Interviewer: The target is an XRE family transcriptional regulator from Paenibacillus mucilaginosus, possibly just one domain of it. Its sequence is: MVGVKKAVIKKEVLLSEMKRKKVLSMKELASNTGISQSTLSLIMNGKRSPGSKVIGSMIAYFECSFERLFFYDTPLTKVNNK

The binder is a 124-residue nanobody, numbered sequentially along its chain, and it starts as: QVQLQESGGGLVQAGGSLRLSCATSTHISRFLSVAWFRQAPGKEREFVAVLHVKLDGADYANSVKNRFTISRDNAKNTVYLQMNSLKPEDTAVYYCAASSGFITYEDPNQYENWGQGTQVTVSS

Where does it sit on the target?

Designer: On a mostly helical surface, where the target's hydrophobic Leu15, Met18, Leu24, Met26 and Met44 lie among polar residues such as Glu12, Lys19, Lys27, Gln37, Ser41 and Asn45. The nanobody reaches it through two binding loops, CDR2 and CDR3. All structures and binding effects here are computed, not measured.

Interviewer: What does p.Gly101Leu do in the binder's CDR3?

Designer: It scores above the starting design and is carried forward. Glycine only grazes the target's Asn45, whereas leucine packs against it. Nearby, the binder's Phe102 gains packing on Asn45 too, and its Lys54 on the target's Leu15. The side chain probably fills spare space and may steady the loop.

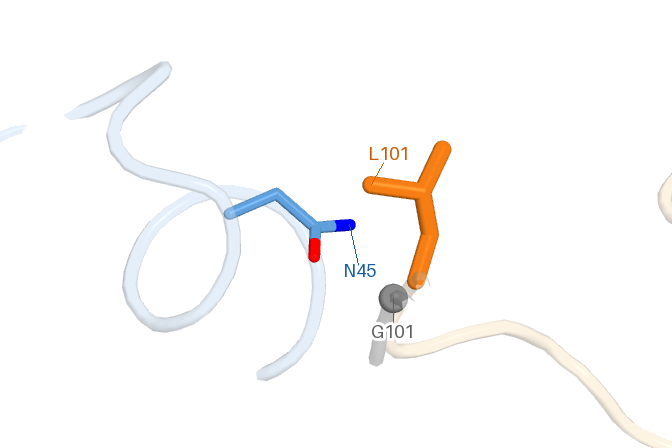
Close-up of p.Gly101Leu beside target Asn45, with the old residue in gray, the new side chain in orange and the target's residues in blue. Here and below, any dashes link polar atoms that lie close in one sampled model; the text goes by what most predictions agree on, which may be fewer bonds.

Interviewer: And next door, p.Phe102Asp?

Designer: Computed binding goes down sharply. Phe102 lies against the target's Leu15, Met26, Ser41, Met44 and Asn45, and its backbone hydrogen-bonds to Asn45. With aspartate, no reliable binding arrangement emerges. A short, charged group is presumably a poor cover for that largely hydrophobic patch.

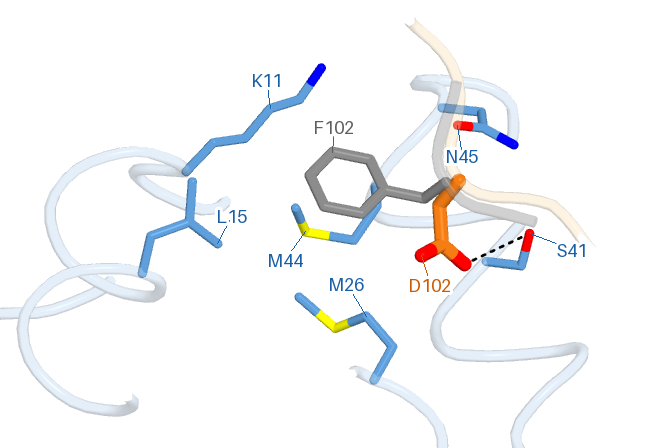
The p.Phe102Asp substitution with target residues including Leu15, Met26 and Met44.

Interviewer: How does p.Ile103Ser fare in the same loop?

Designer: It scores far below the best design so far. Isoleucine and serine both just brush the target's Gln37 and Ser41, so the contacts don't explain the loss. Isoleucine might help shape the loop, but that is a guess.

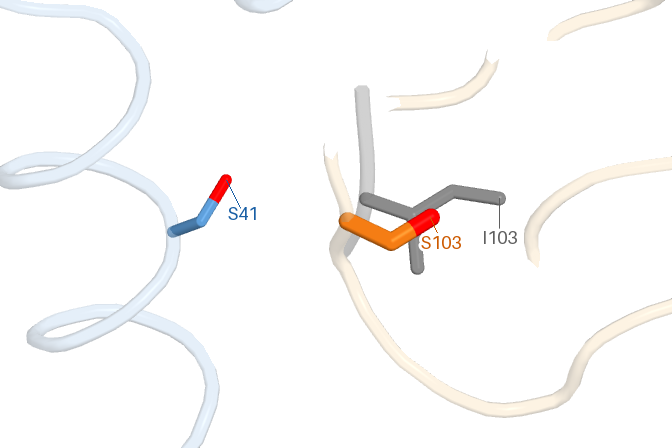
The p.Ile103Ser substitution beside target Ser41.

Interviewer: What about p.Phe102Gln?

Designer: The modelled interaction gets much weaker. Glutamine keeps the backbone hydrogen bond and still rests on the target's Met26, Ser41 and Met44, but loses the packing against Leu15 and Asn45. A flexible polar amide seems to suit the methionines less well than a broad ring does.

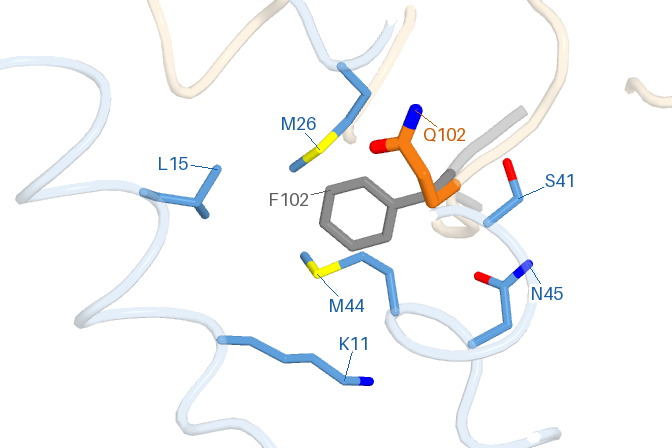
A view of p.Phe102Gln among target Leu15, Met26, Ser41, Met44 and Asn45.

Interviewer: And a hydrophobic replacement, p.Phe102Ile?

Designer: This mutant scores far below the best design so far. It cannot be placed on the target with confidence, so there are no new contacts to compare with the ring's. Hydrophobicity alone appears insufficient here, and isoleucine's shorter, branched shape may be the trouble.

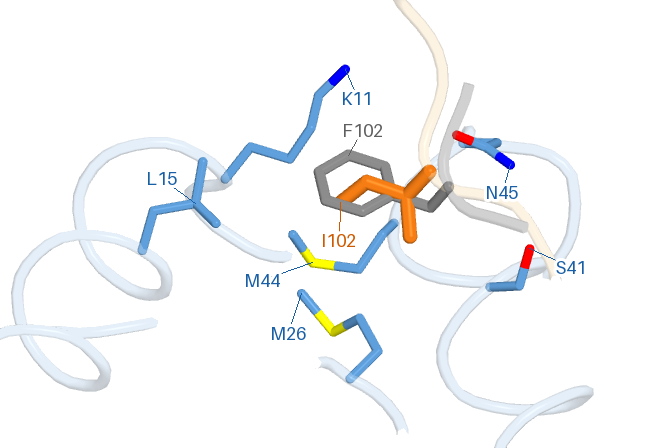
Target Leu15, Met26 and Met44 around the p.Phe102Ile substitution.

Interviewer: What happens with p.Phe102Ser?

Designer: Computed binding goes down steeply, and the pose becomes uncertain. Serine is probably much too small to span the surface from the target's Leu15 to Met44 that phenylalanine covers.

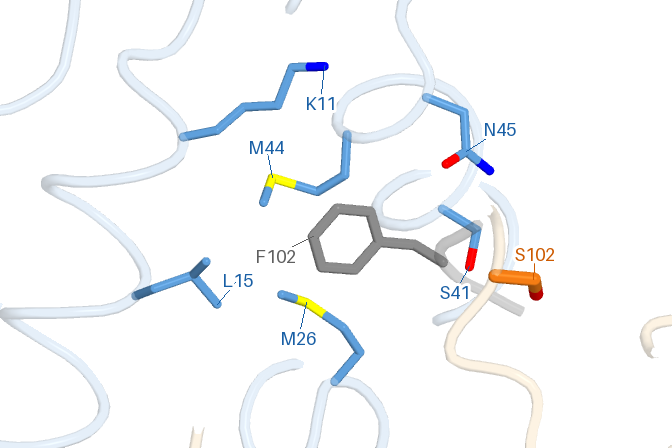
The p.Phe102Ser mutant laid onto the earlier design's pose, near target Leu15, Met26 and Met44.

Interviewer: And with p.Phe102Pro?

Designer: The modelled interaction gets far weaker, again without a trustworthy pose. Proline removes the aromatic surface, restricts the backbone and has no amide hydrogen to donate. Any of these could matter where both side chain and backbone engage the target.

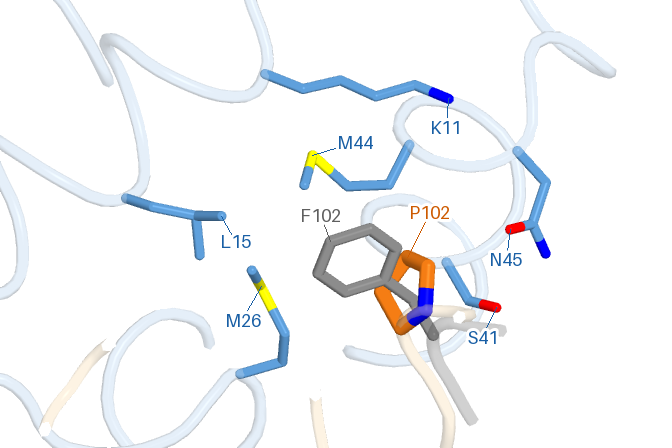
Close-up of p.Phe102Pro with target Met26, Ser41, Met44 and Asn45.

Interviewer: How about p.Phe102Tyr?

Designer: Computed binding goes up, so Tyr102 joins Leu101 in the best design so far. Tyrosine preserves the packing on the target's Met26, Ser41, Met44 and Asn45 and the backbone hydrogen bond to Asn45, though it no longer packs against Leu15. Keeping the aromatic ring plausibly preserves the fit. The contacts don't explain the gain itself, since no hydrogen bond appears for the added hydroxyl.

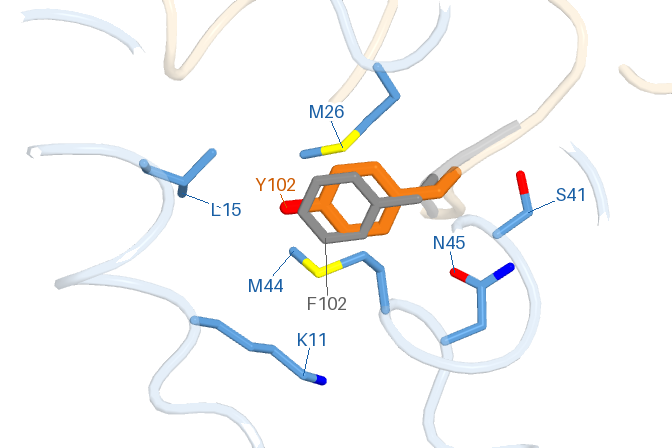
Close-up of p.Phe102Tyr with target Leu15, Met26, Ser41, Met44 and Asn45.

Interviewer: Over in CDR2, what comes of p.His52Asn?

Designer: Computed binding is about unchanged, and His52 stays. Both residues lie against the target's Ser25. Asparagine adds a hydrogen bond to the backbone of the target's Leu24, and the binder's Asp59 gains a salt bridge to the target's Lys27. Such polar contacts may only repay the cost of taking those groups away from water.

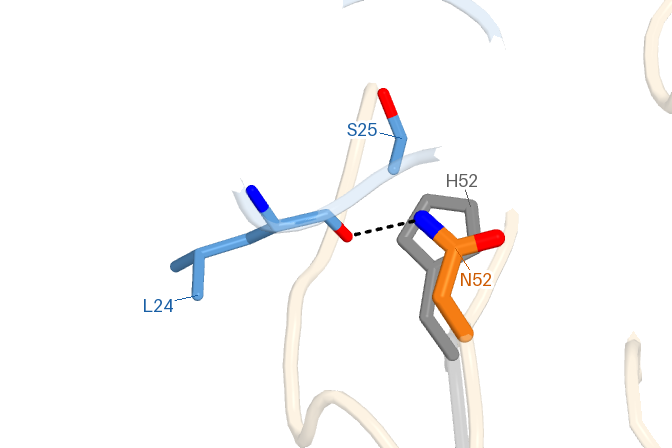
The p.His52Asn substitution beside target Leu24 and Ser25.

Interviewer: What does p.Tyr102Thr do?

Designer: It scores far below the best design so far. Tyrosine's packing and backbone hydrogen bond give way to a glancing contact with the target's Met26. The binder's His52, Leu101 and Ile103 pick up packing on the target's Leu24, Met44 and Met26, respectively, but that apparently cannot replace the ring.

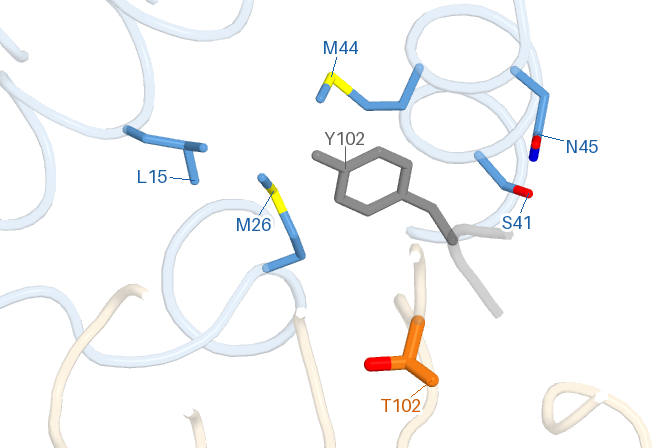
A view of p.Tyr102Thr with target Met26, Ser41, Met44 and Asn45.

Interviewer: Further along CDR3, what about p.Tyr105Glu?

Designer: The modelled interaction gets stronger, and Glu105 is kept alongside Leu101 and Tyr102. Tyr105 leans on the target's Lys27, while glutamate instead hydrogen-bonds to the target's Gln37. The backbone of the binder's Ile103 also gains a hydrogen bond to Gln37. One might expect glutamate to pair with the lysine, but the likely benefit is a loop better anchored to the glutamine.

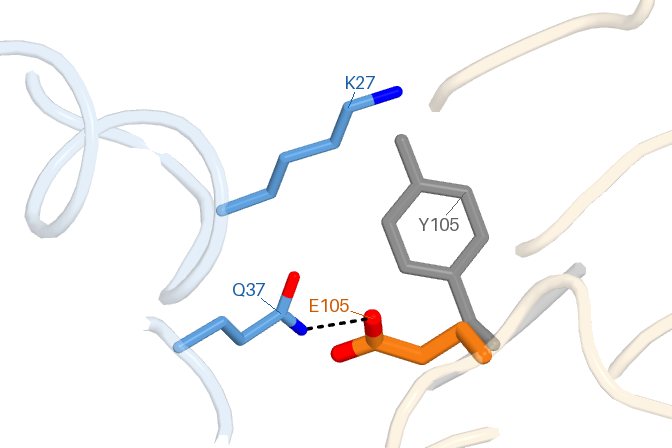
The p.Tyr105Glu substitution with target Lys27 and Gln37.

Interviewer: How does p.Asp56Glu fare in CDR2?

Designer: It scores about level with the best design so far and is not adopted. Aspartate hardly reaches the target's Leu24, while the longer glutamate forms a salt bridge with the target's Lys19. Holding two flexible, well-hydrated side chains together may cost about as much as their attraction returns.

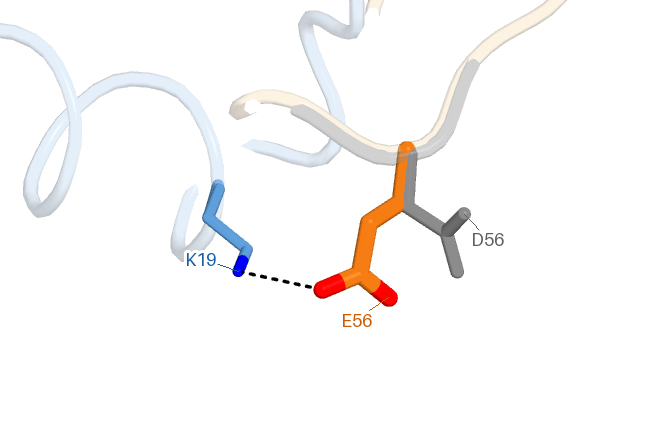
Close-up of p.Asp56Glu beside target Lys19.

Interviewer: What is the effect of p.Tyr102Val?

Designer: Computed binding goes down a long way. Valine still touches the target's Met26 and Met44, with backbone hydrogen bonds to Ser41 and Asn45, but no longer packs against the latter pair. The binder's Lys54 also loses its backbone hydrogen bond to the target's Lys19. Reaching the methionines seems insufficient without the ring's wider coverage.

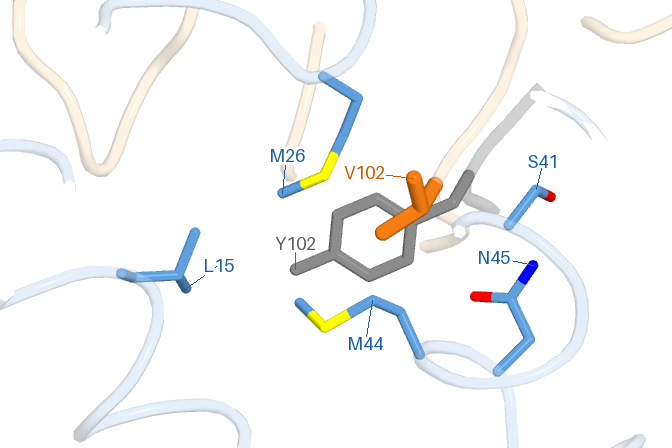
Target Met26, Ser41, Met44 and Asn45 around the p.Tyr102Val substitution.

Interviewer: And p.Leu55Tyr, in CDR2?

Designer: The modelled interaction gets much weaker. Leu55 nestles among the target's Leu15, Met18, Lys19, Leu24 and Ser25, whereas the tyrosine mutant has no dependable placement. The larger, rigid ring probably doesn't fit the space that leucine occupies.

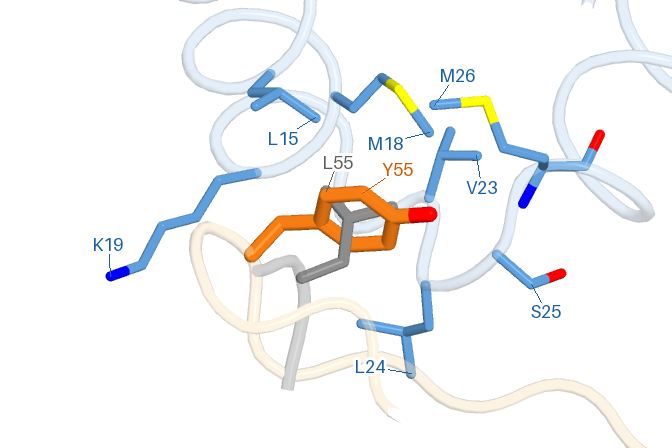
The p.Leu55Tyr substitution among target Leu15, Met18, Lys19, Leu24 and Ser25.

Interviewer: What happens with p.Ile103Phe?

Designer: This mutant scores far below the best design so far. Phenylalanine packs against the target's Met26, Leu40, Ser41 and Met44, but the binder shifts. The hydrogen bonds from binder positions 103 and 105 to the target's Gln37 disappear, as does Tyr102's packing on Ser41. New contacts from the binder's Asp59 and Tyr102 to the target's Ser25 and Lys11, respectively, don't compensate. The ring seems to win its own packing by displacing a better arrangement.

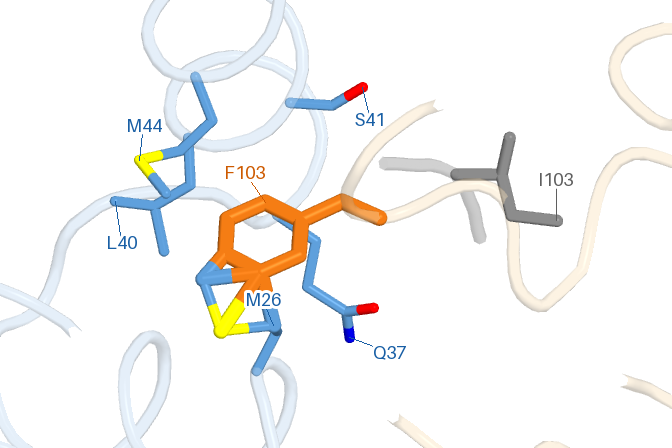
A view of p.Ile103Phe with target Met26, Gln37, Leu40, Ser41 and Met44.

Interviewer: How about p.Glu105Asp?

Designer: Computed binding goes down sharply. Aspartate has the same charge but is one methylene shorter, and the hydrogen bond to the target's Gln37 fades to a faint touch. That suggests reach matters here, beyond simply carrying a negative charge.

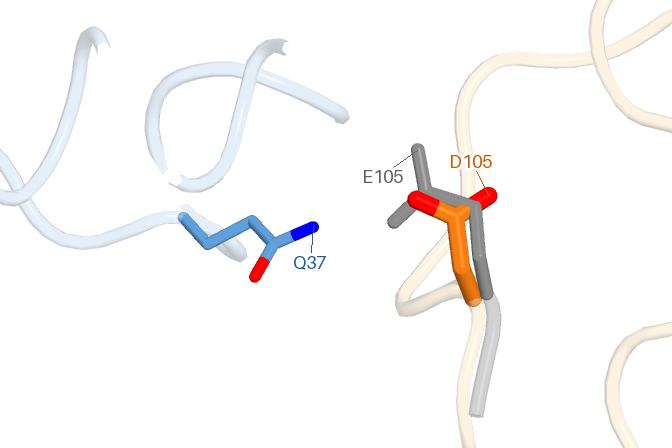
The p.Glu105Asp substitution beside target Gln37.

Interviewer: What does p.Leu55Thr do?

Designer: The modelled interaction gets far weaker, and no convincing pose remains. Threonine is shorter and more polar than leucine, so it probably cannot fill the space between the target's Leu15, Met18 and Leu24. Together with the tyrosine result, this points to a need for both suitable size and hydrophobic character.

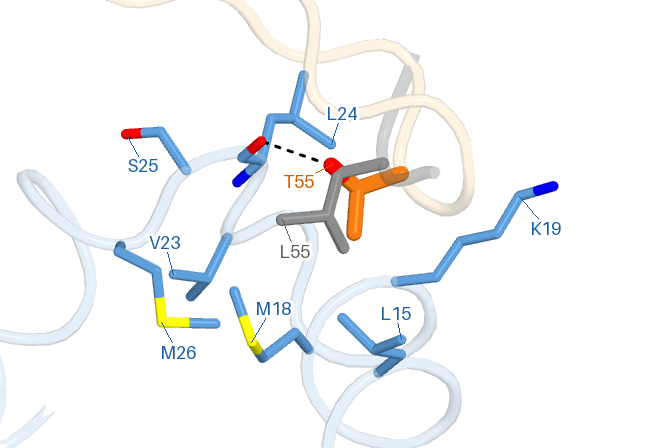
Close-up of p.Leu55Thr with target Leu15, Met18, Lys19 and Leu24.

Interviewer: And nearby in CDR2, p.Gly57Tyr?

Designer: It scores far below the best design so far. Glycine only skims the target's Leu24 and tyrosine packs against it, so the contacts don't account for the drop. The loop may need a backbone shape that glycine adopts more easily.

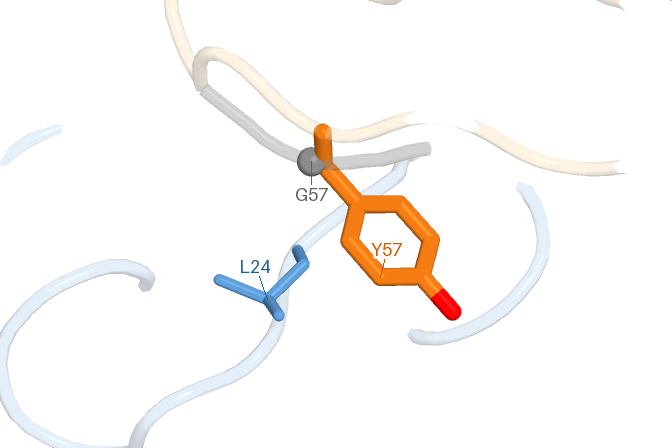
The p.Gly57Tyr substitution beside target Leu24.

Interviewer: What comes of p.Tyr102Glu?

Designer: Computed binding goes down greatly. The pose shifts, and glutamate leaves the target's Met26, Ser41 and Met44, staying against Asn45 and forming a salt bridge with Lys47. The binder's Lys54 loses its bonds to the target's Glu12 and Lys19, and Leu101 comes off Asn45. The binder's Asp59 now meets the target's Ser25 and Lys27, and its Ile103 the target's Lys11, but these seem a poor exchange for the aromatic anchor.

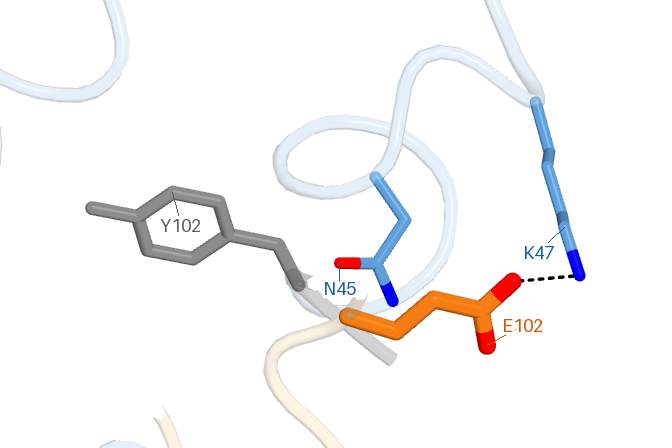
The p.Tyr102Glu substitution with target Asn45 and Lys47, the old binder laid onto the new pose.

Interviewer: Which design comes out best overall?

Designer: The one carrying p.Gly101Leu, p.Phe102Tyr and p.Tyr105Glu. It scores far above the start, and its interface is predicted with confidence. Its sequence is: QVQLQESGGGLVQAGGSLRLSCATSTHISRFLSVAWFRQAPGKEREFVAVLHVKLDGADYANSVKNRFTISRDNAKNTVYLQMNSLKPEDTAVYYCAASSLYITEEDPNQYENWGQGTQVTVSS

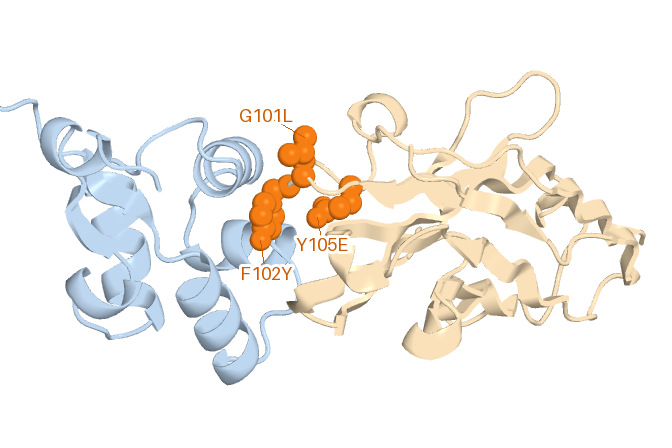
The whole final complex, with the target in pale blue, the binder in pale orange and the side chains that differ from the start as orange spheres.

Interviewer: So what does this target want from a binder?

Designer: The predictions favor two packing anchors. One is an aromatic ring at binder position 102, tyrosine ahead of phenylalanine, over the target's Met26, Ser41, Met44 and Asn45. The other is leucine at binder position 55, among the target's Leu15, Met18 and Leu24.

Around these, they favor Leu101 against the target's Asn45, and Ile103 with a full-length glutamate at 105 to hydrogen-bond to the target's Gln37. Salt bridges from the binder's Lys54 and Glu106 to the target's Glu12 and Lys27 also feature in the model, though no substitution tests them directly.

They argue against non-aromatic residues at 102, markedly larger or smaller ones at 55 and 103, a shorter acid at 105, and a bulky ring in place of Gly57. Extra polar contacts from 52 or 56 leave computed binding about where it is, and new contacts elsewhere seem to be worth little if the binder has to leave its pose to make them.